Designing a minibinder against sporulation initiation phosphotransferase F

The target is bacterial sporulation initiation phosphotransferase F: MPIEKLPDNTPPEAVSILIIDDDRSVREMMYEILSENGFQCLIAASGAEAIDLLKSRKGPIGGAIVDLEMRGMDGIQTFRELRRITQGMKVILMSGYHAPIQMDLLKDGFAGFLPKPFDIQNLLSIVNRIFLNR

The starting minibinder is: MEINERFAEFVMKRLKELYPNIPEKEQFNIVMAMLASFAWLRDEYGGKFGEVDFEELREEFKEEFGTFFPDYLEDLFEIFKDFIKKLQEEEKEQ

Backbone model:
């Protein structure tokens, strides 16, 4: 009996990326760019919202992009909590303004860093490299 | 000292030597971006640097950092390469 082929499945599903930035313009811009380029995106305006999304989601999340300068729960705290919940999660940190280098951040294993401001090419290049292993 | 801390301190020291008046924000961005690339590259090599094609690495470095840090680009690559070579020498002594 011939076995039914399953090749009509679409290519591997888009990578789910959690975008965390309290700046609505940045969040919406990144969402649009990444979605148009084959990524499924979840957006969060705060670390607390991001953590709730991560805990409630049953499917895999390929990684996160976290703004270091958020109100409330700051980006470093958010990064550490994401990594605690999902061991080995690849996280890109982004920053447009920051104080002197913090030694605690140097000890953590973030996967990439995206300086602000960035253009579309910068965003896609780092996301492809980090989240698609290219 | 942990390898990521060693790398970050190496980069900070070399940047201050080459650019004594580098703004803190710019130094932070450079160190963070280079640290991420270093950690990624070290993982690609399985935790130890053996044979490294520095010409290929230079081209990848230029693509990654050229838009963000154009004024520092060549110096940053030399710093990156110097640290990798330092690790290669340490690996041979073991």
């Amino acid at each position: 009996m011939p076995i039914e082929k399953l090749p009509d499945n679409t290519p591997p599903e888009a990578v789910s990326i959690l975008i965390i930035d309290d700046d609505r313009s940045v969040r919406e811009m990144m969402y649009e760019i990444l979605s148009e380029n084959g990524f499924q995106c979840l957006i969060a305006a705060s670390g607390a919202e991001a953590i709730d999304l991560l805990k409630s989601r049953k499917g895999p999340i390929g990684g996160a992009i976290v703004d270091l300068e958020m109100r409330g729960m700051d980006g470093i705290q958010t990064f550490r909590e994401l990594r605690r919940i999902t061991q080995g999660m690849k996280v890109i940190l982004m920053s447009g303004y920051h104080a002197p280098i913090q030694m605690d951040l140097l000890k953590d294993g973030f996967a990439g860093f995206l300086p602000k401001p960035f253009d579309i090419q910068n965003l896609l290049s780092i996301v492809n490299r980090i989240f698609l292993n290219r | 000292m942990e390898i990521n801390e060693r790398f970050a301190e190496f980069v900070m020291k070399r940047l201050k030597e080459l650019y004594p008046n580098i703004p803190e924000k710019e130094q932070f961005n450079i160190v963070m971006a280079m640290l991420a690339s270093f950690a990624w590259l070290r993982d690609e090599y399985g935790g130890k640097f053996g044979e490294v094609d520095f010409e290929e690495l230079r081209e990848e470095f230029k693509e990654e950092f050229g838009t963000f840090f154009p004024d520092y680009l060549e110096d940053l690559f030399e710093i990156f390469k110097d640290f990798i070579k330092k690790l290669q020498e340490e690996e041979k002594e073991q």

All structures here are modeled, and every effect on binding is a prediction drawn from them, not a measurement.

The first design makes one mutation, A36L, in the binder's second helix, where Ala36 lies against the target's Phe110 and Gly112. Predicted affinity is far lower, and the model no longer places the binder with confidence. A methyl group facing a glycine sits close to the target's backbone, so there is probably no room for leucine.

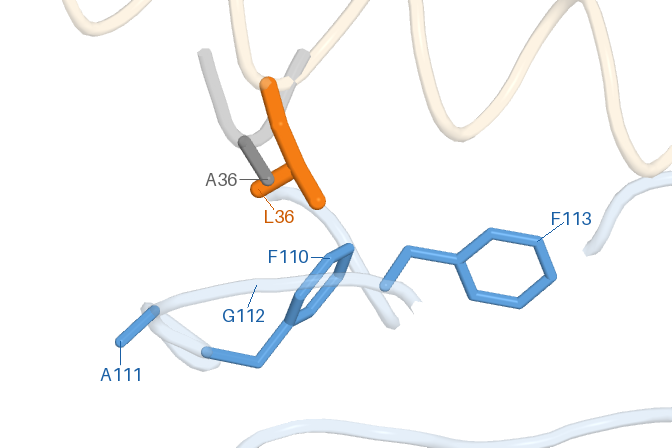
A36L beside target Phe110, Gly112 and Phe113, with the old side chain in gray, the new one in orange and target residues in blue. Throughout, dashed lines are the polar contacts of just the one model drawn; the discussion ignores those that don't recur across predictions.

Again from the starting sequence comes E5M/M32E/L35F/A36S. Glu5, in the first helix, touches target Met103 and Lys107, while Met32, Leu35 and Ala36 together cover target Leu105, Leu106, Phe110, Gly112 and Phe113. This gives much lower predicted affinity and no reliable complex. Burying a glutamate among leucine and phenylalanine side chains is a likely cost, though the mutations cannot be separated.

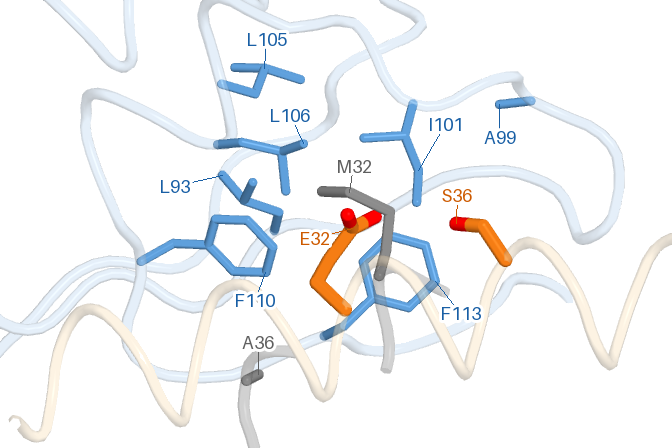
M32E and A36S near target Leu105, Leu106, Phe110 and Phe113.

In A8V/M32Y/A33E/E64R, Ala8 starts out against target Leu106, and Met32 and Ala33 against target Phe113. Glu64, in the third helix, forms a salt bridge with target Arg129. Predicted affinity falls far below the baseline, with no trustworthy pose to inspect. Arg64 would turn an attraction into a repulsion, and the larger residues elsewhere may crowd the hydrophobic surface.

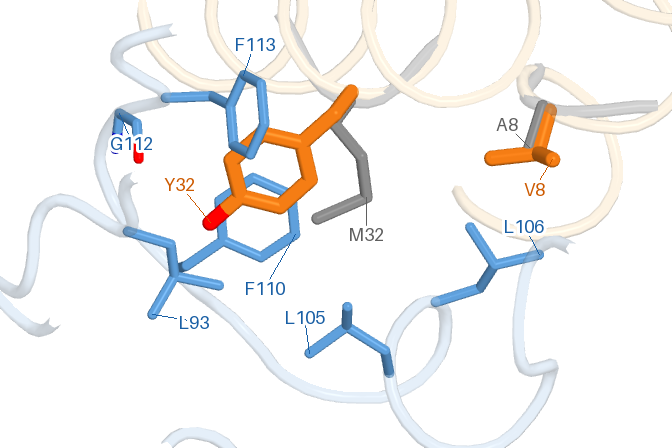
M32Y and A8V overlaid on the baseline pose, with target Leu105, Leu106, Phe110 and Phe113.

The next design is N4S/N29M/S37A/F68E. Asn4 and Ser37 only graze the target, at Leu106 and Arg129 respectively. Asn29 rests on target Phe113, and Phe68 lies across target Leu114, Pro115, Phe118 and Asn122. The predicted affinity is much lower, and the docking becomes uncertain. I suspect the exchange of a well-packed aromatic ring for a charge at position 68, although it is not tested alone.

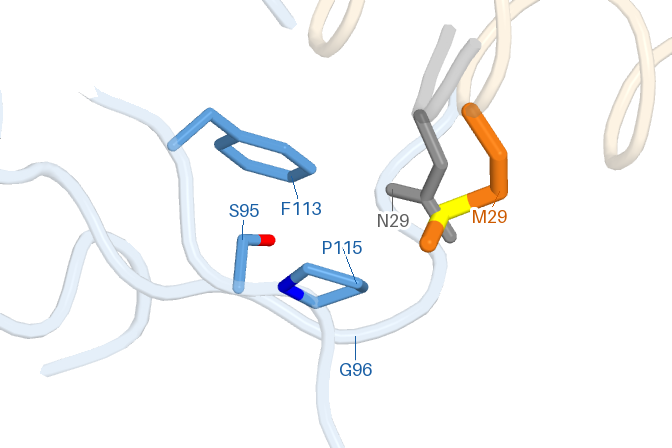
N29M with target Ser95, Gly96, Phe113 and Pro115.

N29D on its own turns the amide resting on target Phe113 into a carboxylate of nearly the same shape. Predicted affinity is higher, and this design becomes the baseline. Asp29 keeps Phe113 and also reaches target Pro115. The binder's Lys25 moves its hydrogen bond from the backbone of target Gly96 to that of Lys116, its Glu24 gains a hydrogen bond to target His98, and its Glu64 now packs against Arg129 as well as pairing with it. The benefit seems to come from a small resettling of the interface, since Asp29 makes no salt bridge itself.

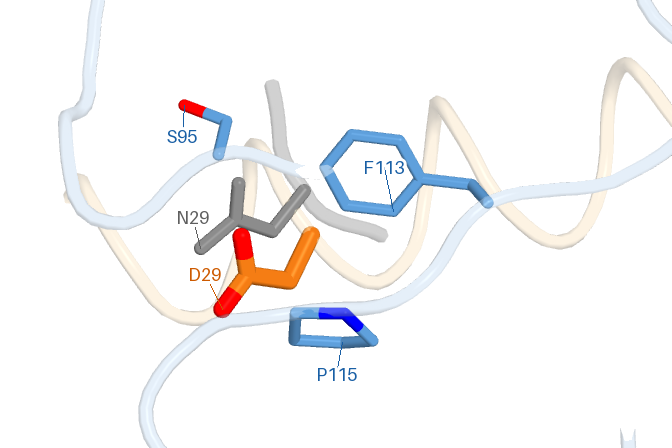
N29D with target Ser95, Phe113 and Pro115.

On that baseline comes V31I/A36F/E64P/F68L. Val31 touches target Ile101, Ala36 faces Phe110 and Gly112, Glu64 pairs with Arg129, and Phe68 covers Leu114, Pro115, Asn122 and Ile126. The result is a far lower predicted affinity, without a credible binding mode. Phenylalanine is even bulkier than the leucine tried at position 36, and Pro64 both removes the salt bridge and may distort its helix.

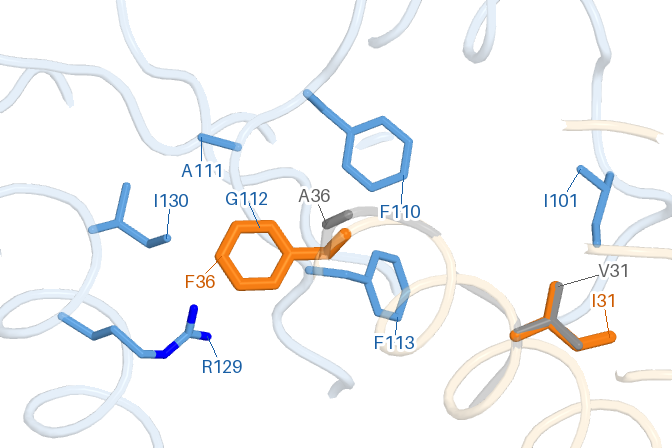
A36F and V31I overlaid on the baseline pose, with target Ile101, Phe110, Gly112 and Phe113.

W40E replaces a second-helix tryptophan that has no consistent contact with the target. Predicted affinity is essentially unchanged, and the baseline keeps Trp40. Glu40 just brushes target Ala111, so the position is probably too peripheral for even this drastic change in chemistry to matter.

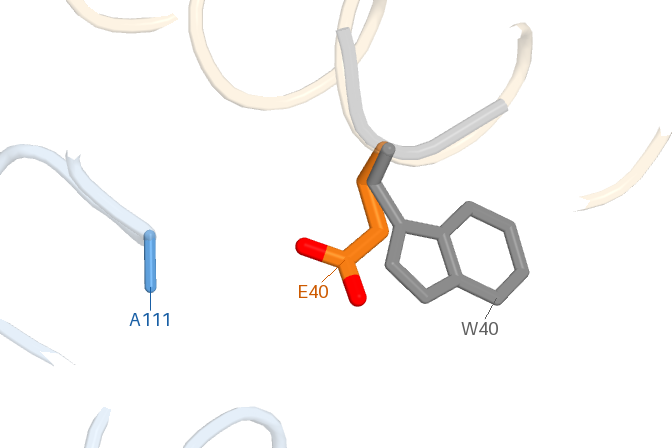
W40E beside target Ala111.

E5D/F28Y/E64S/F68W involves all three helices. Glu5 touches target Met103, Phe28 nestles among target His98, Ala99, Ile101 and Phe113, and Glu64 and Phe68 hold the Arg129 and Pro115 region. Here predicted affinity is lower. Asp5 keeps Met103, but Tyr28 loses Ala99, Trp68 loses Ile126, and Ser64 hardly reaches Arg129. The binder's Glu24 also gives up its hydrogen bond to His98, and Lys25 its packing on Gly96. The missing salt bridge and these smaller losses plausibly add up.

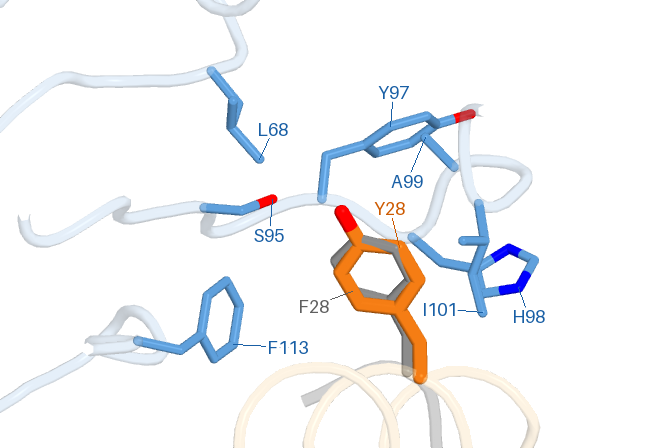
F28Y among target His98, Ala99, Ile101 and Phe113.

With E24W/F28L/A36V/E64D, the residues replaced are Glu24, hydrogen-bonded to target His98, Phe28 in the neighboring pocket, Ala36 over target Gly112, and Glu64 at target Arg129. Predicted affinity drops a long way, and no dependable pose emerges. Leucine may underfill the space left by Phe28, while branched valine may overfill the space at 36.

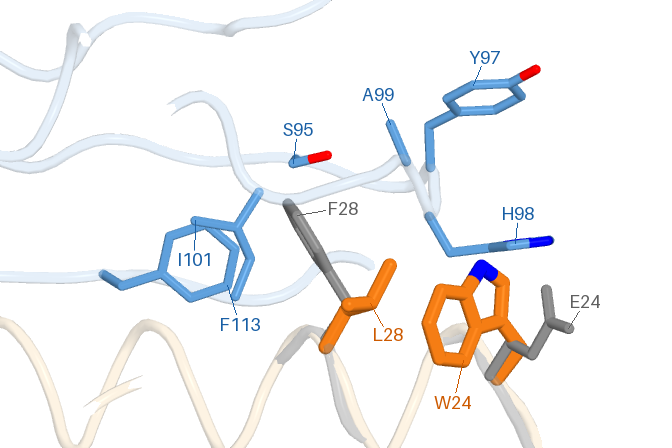
F28L and E24W overlaid on the baseline pose, with target Tyr97, His98, Ile101 and Phe113.

Next is E24D/V31I/L35I/T67P. Glu24 bonds to target His98, Val31 touches target Ile101, Leu35 sits on target Leu106 and Phe110, and the backbone of Thr67 hydrogen-bonds to target Asn122. The combination has higher predicted affinity, and all four mutations pass into the baseline. Asp24 still touches His98, though without the hydrogen bond. Both isoleucines keep their predecessors' partners, and Pro67 preserves the backbone bond. The contacts do not explain the gain. A snugger hydrophobic fit or a stiffer backbone could contribute, but no single mutation can take the credit.

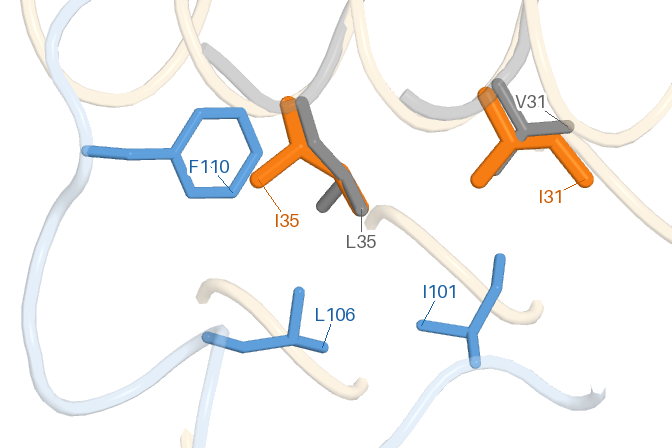
L35I and V31I against target Ile101, Leu106 and Phe110.

E5D/I31K/A33M/F68Y follows. In the current baseline, Glu5 lies on target Met103 and Leu106, Ile31 on Ile101, and Phe68 on Leu114, Pro115 and Asn122, while Ala33 only skims Phe113. Predicted affinity comes out much lower. Met33 gains packing on Phe113 and Pro115, but Lys31 leaves Ile101, Tyr68 leaves Leu114, and Asp5 makes only a glancing contact with target Lys107. The binder's Asn4 loses a hydrogen bond to the Leu106 backbone, and Lys25 and Phe28 slip off Gly96 and Ala99. One better-filled spot apparently cannot offset loosening across the interface.

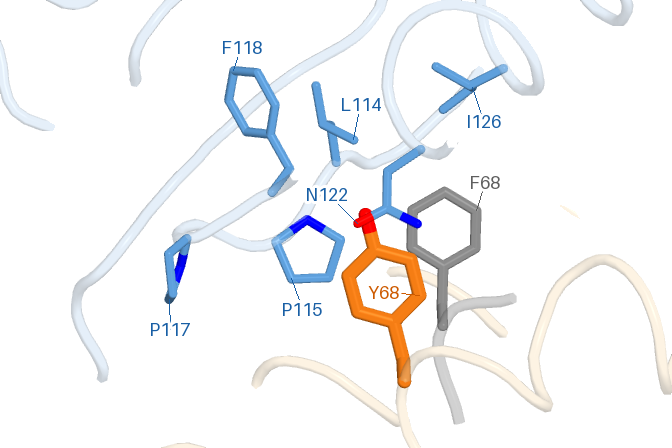
F68Y with target Leu114, Pro115, Phe118 and Asn122.

F28M/I31D/P67A/F68V changes both residues that lie against target Ile101, along with the pair that meets target Asn122. Affinity is predicted to be far lower, and the binder's placement is unresolved. Two aromatic rings disappear at once and a carboxylate is put next to Ile101, which probably strips away too much hydrophobic contact.

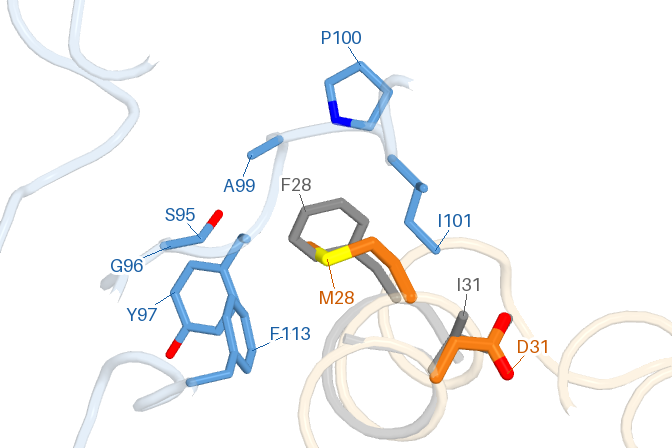
F28M and I31D near target Tyr97, Ala99, Ile101 and Phe113.

In N4F/F28W/I35M/F68T, Asn4 begins hydrogen-bonded to the backbone of target Leu106, Phe28 in its pocket by Ile101, Ile35 on Leu106 and Phe110, and Phe68 around Pro115. This design has a much lower predicted affinity. Trp28 reaches target Ser95 and Tyr97 and bonds to the Ala99 backbone, Phe4 touches target Lys107, and the binder's Met32 and Arg42 pick up contacts too. However, Asn4's bond is gone, Ile31 leaves Ile101, Met35 leaves Leu106, and Thr68 retains only Pro115. The new contacts seem to come at the expense of the established packing.

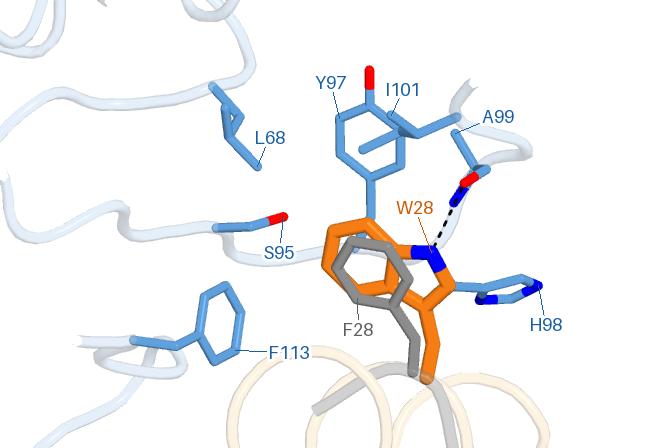
F28W with target Ser95, Tyr97, His98, Ala99, Ile101 and Phe113.

E5A/D29E/I35Y/A36E alters Glu5, by target Met103 and Leu106, Asp29, on target Phe113 and Pro115, and the adjacent pair that covers target Phe110. Predicted affinity is far below the baseline, and the model cannot settle on a complex. Glutamate brings both bulk and charge to the tight site at 36, which may be enough to mask whatever the other mutations do.

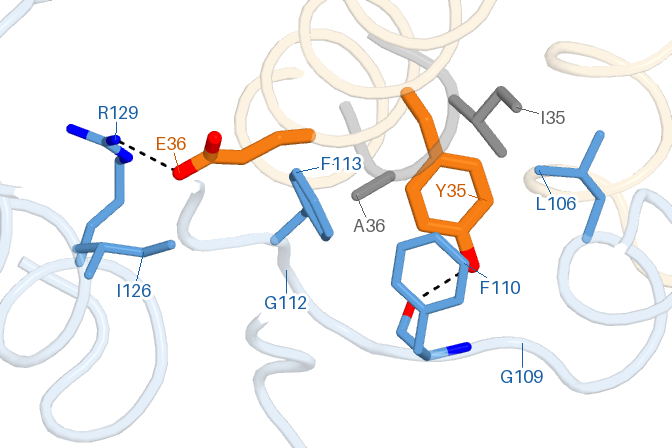
A36E and I35Y near target Leu106, Phe110, Gly112 and Phe113.

I31V/M32Y/A36D/E64R acts on Ile31 at target Ile101, Met32 at Phe110 and Phe113, Ala36 at Phe110 and Gly112, and Glu64 at Arg129. The mutations leave predicted affinity much lower. Val31 keeps Ile101, and Tyr32 spreads onto target Ile101, Leu105 and Leu106 while bonding to the Gln102 backbone. Yet Asp36 loses Phe110, and Arg64 puts a positive charge beside Arg129. That repulsion and a charge at position 36 likely outweigh any benefit from the tyrosine.

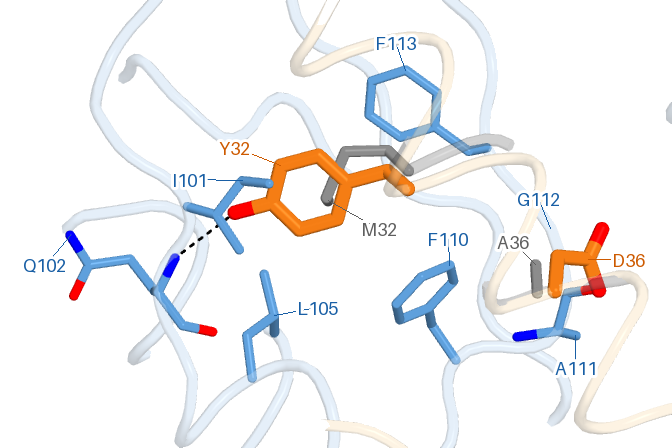
M32Y and A36D with target Ile101, Gln102, Leu105, Phe110, Gly112 and Phe113.

W40E is now tried on the current baseline, where Trp40 still has no lasting contact with the target. Predicted affinity stays about level, and the mutation is not kept. As before, Glu40 only grazes target Ala111, consistent with a position at the rim of the interface.

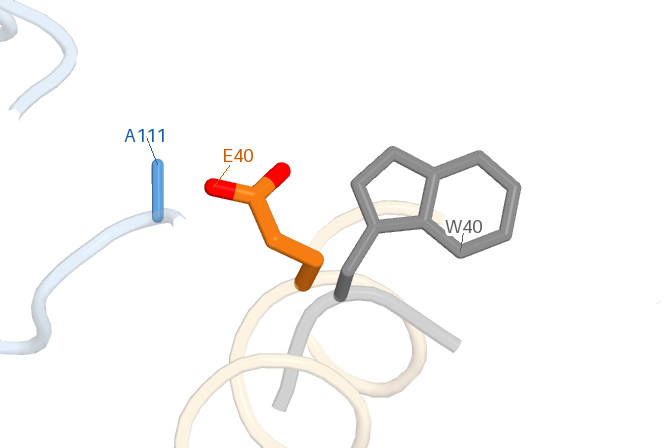
W40E next to target Ala111.

The best design overall carries E24D/N29D/V31I/L35I/T67P. It has a confidently modeled interface and a far higher predicted affinity than the start.

Its sequence is: MEINERFAEFVMKRLKELYPNIPDKEQFDIIMAMIASFAWLRDEYGGKFGEVDFEELREEFKEEFGPFFPDYLEDLFEIFKDFIKKLQEEEKEQ

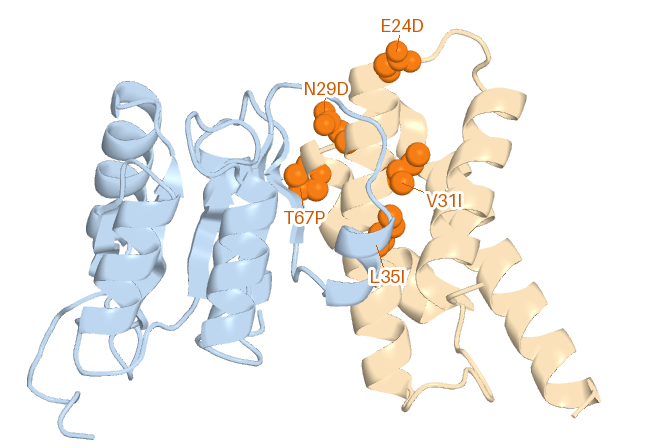
The final complex, with the target in pale blue, the binder in pale orange and the side chains that differ from the start as orange spheres.

The predictions favor a binder that lays a closely fitted hydrophobic helix across the target's Ile101, Leu106, Phe110 and Phe113. On the binder, that means phenylalanine at 28, methionine at 32, branched aliphatic residues such as isoleucine at 31 and 35, and alanine at 36 facing target Gly112. From the third helix, they favor Phe68 on target Leu114 and Pro115, Glu64 paired with target Arg129, and a backbone hydrogen bond from position 67 to target Asn122. Around the edge, aspartate is preferred at 29, Lys25 and Asn4 bond to the target's backbone, and position 40 accepts either tryptophan or glutamate.

The things to avoid are bulk at 36, charges in the hydrophobic center, a positive residue opposite Arg129, and trading away either phenylalanine. Only the preference for aspartate over asparagine at 29, the cost of leucine at 36 and the tolerance at 40 rest on single mutations; the rest is inferred from combinations. In these models, conservative changes that preserve the existing fit do better than larger side chains that reach for new contacts.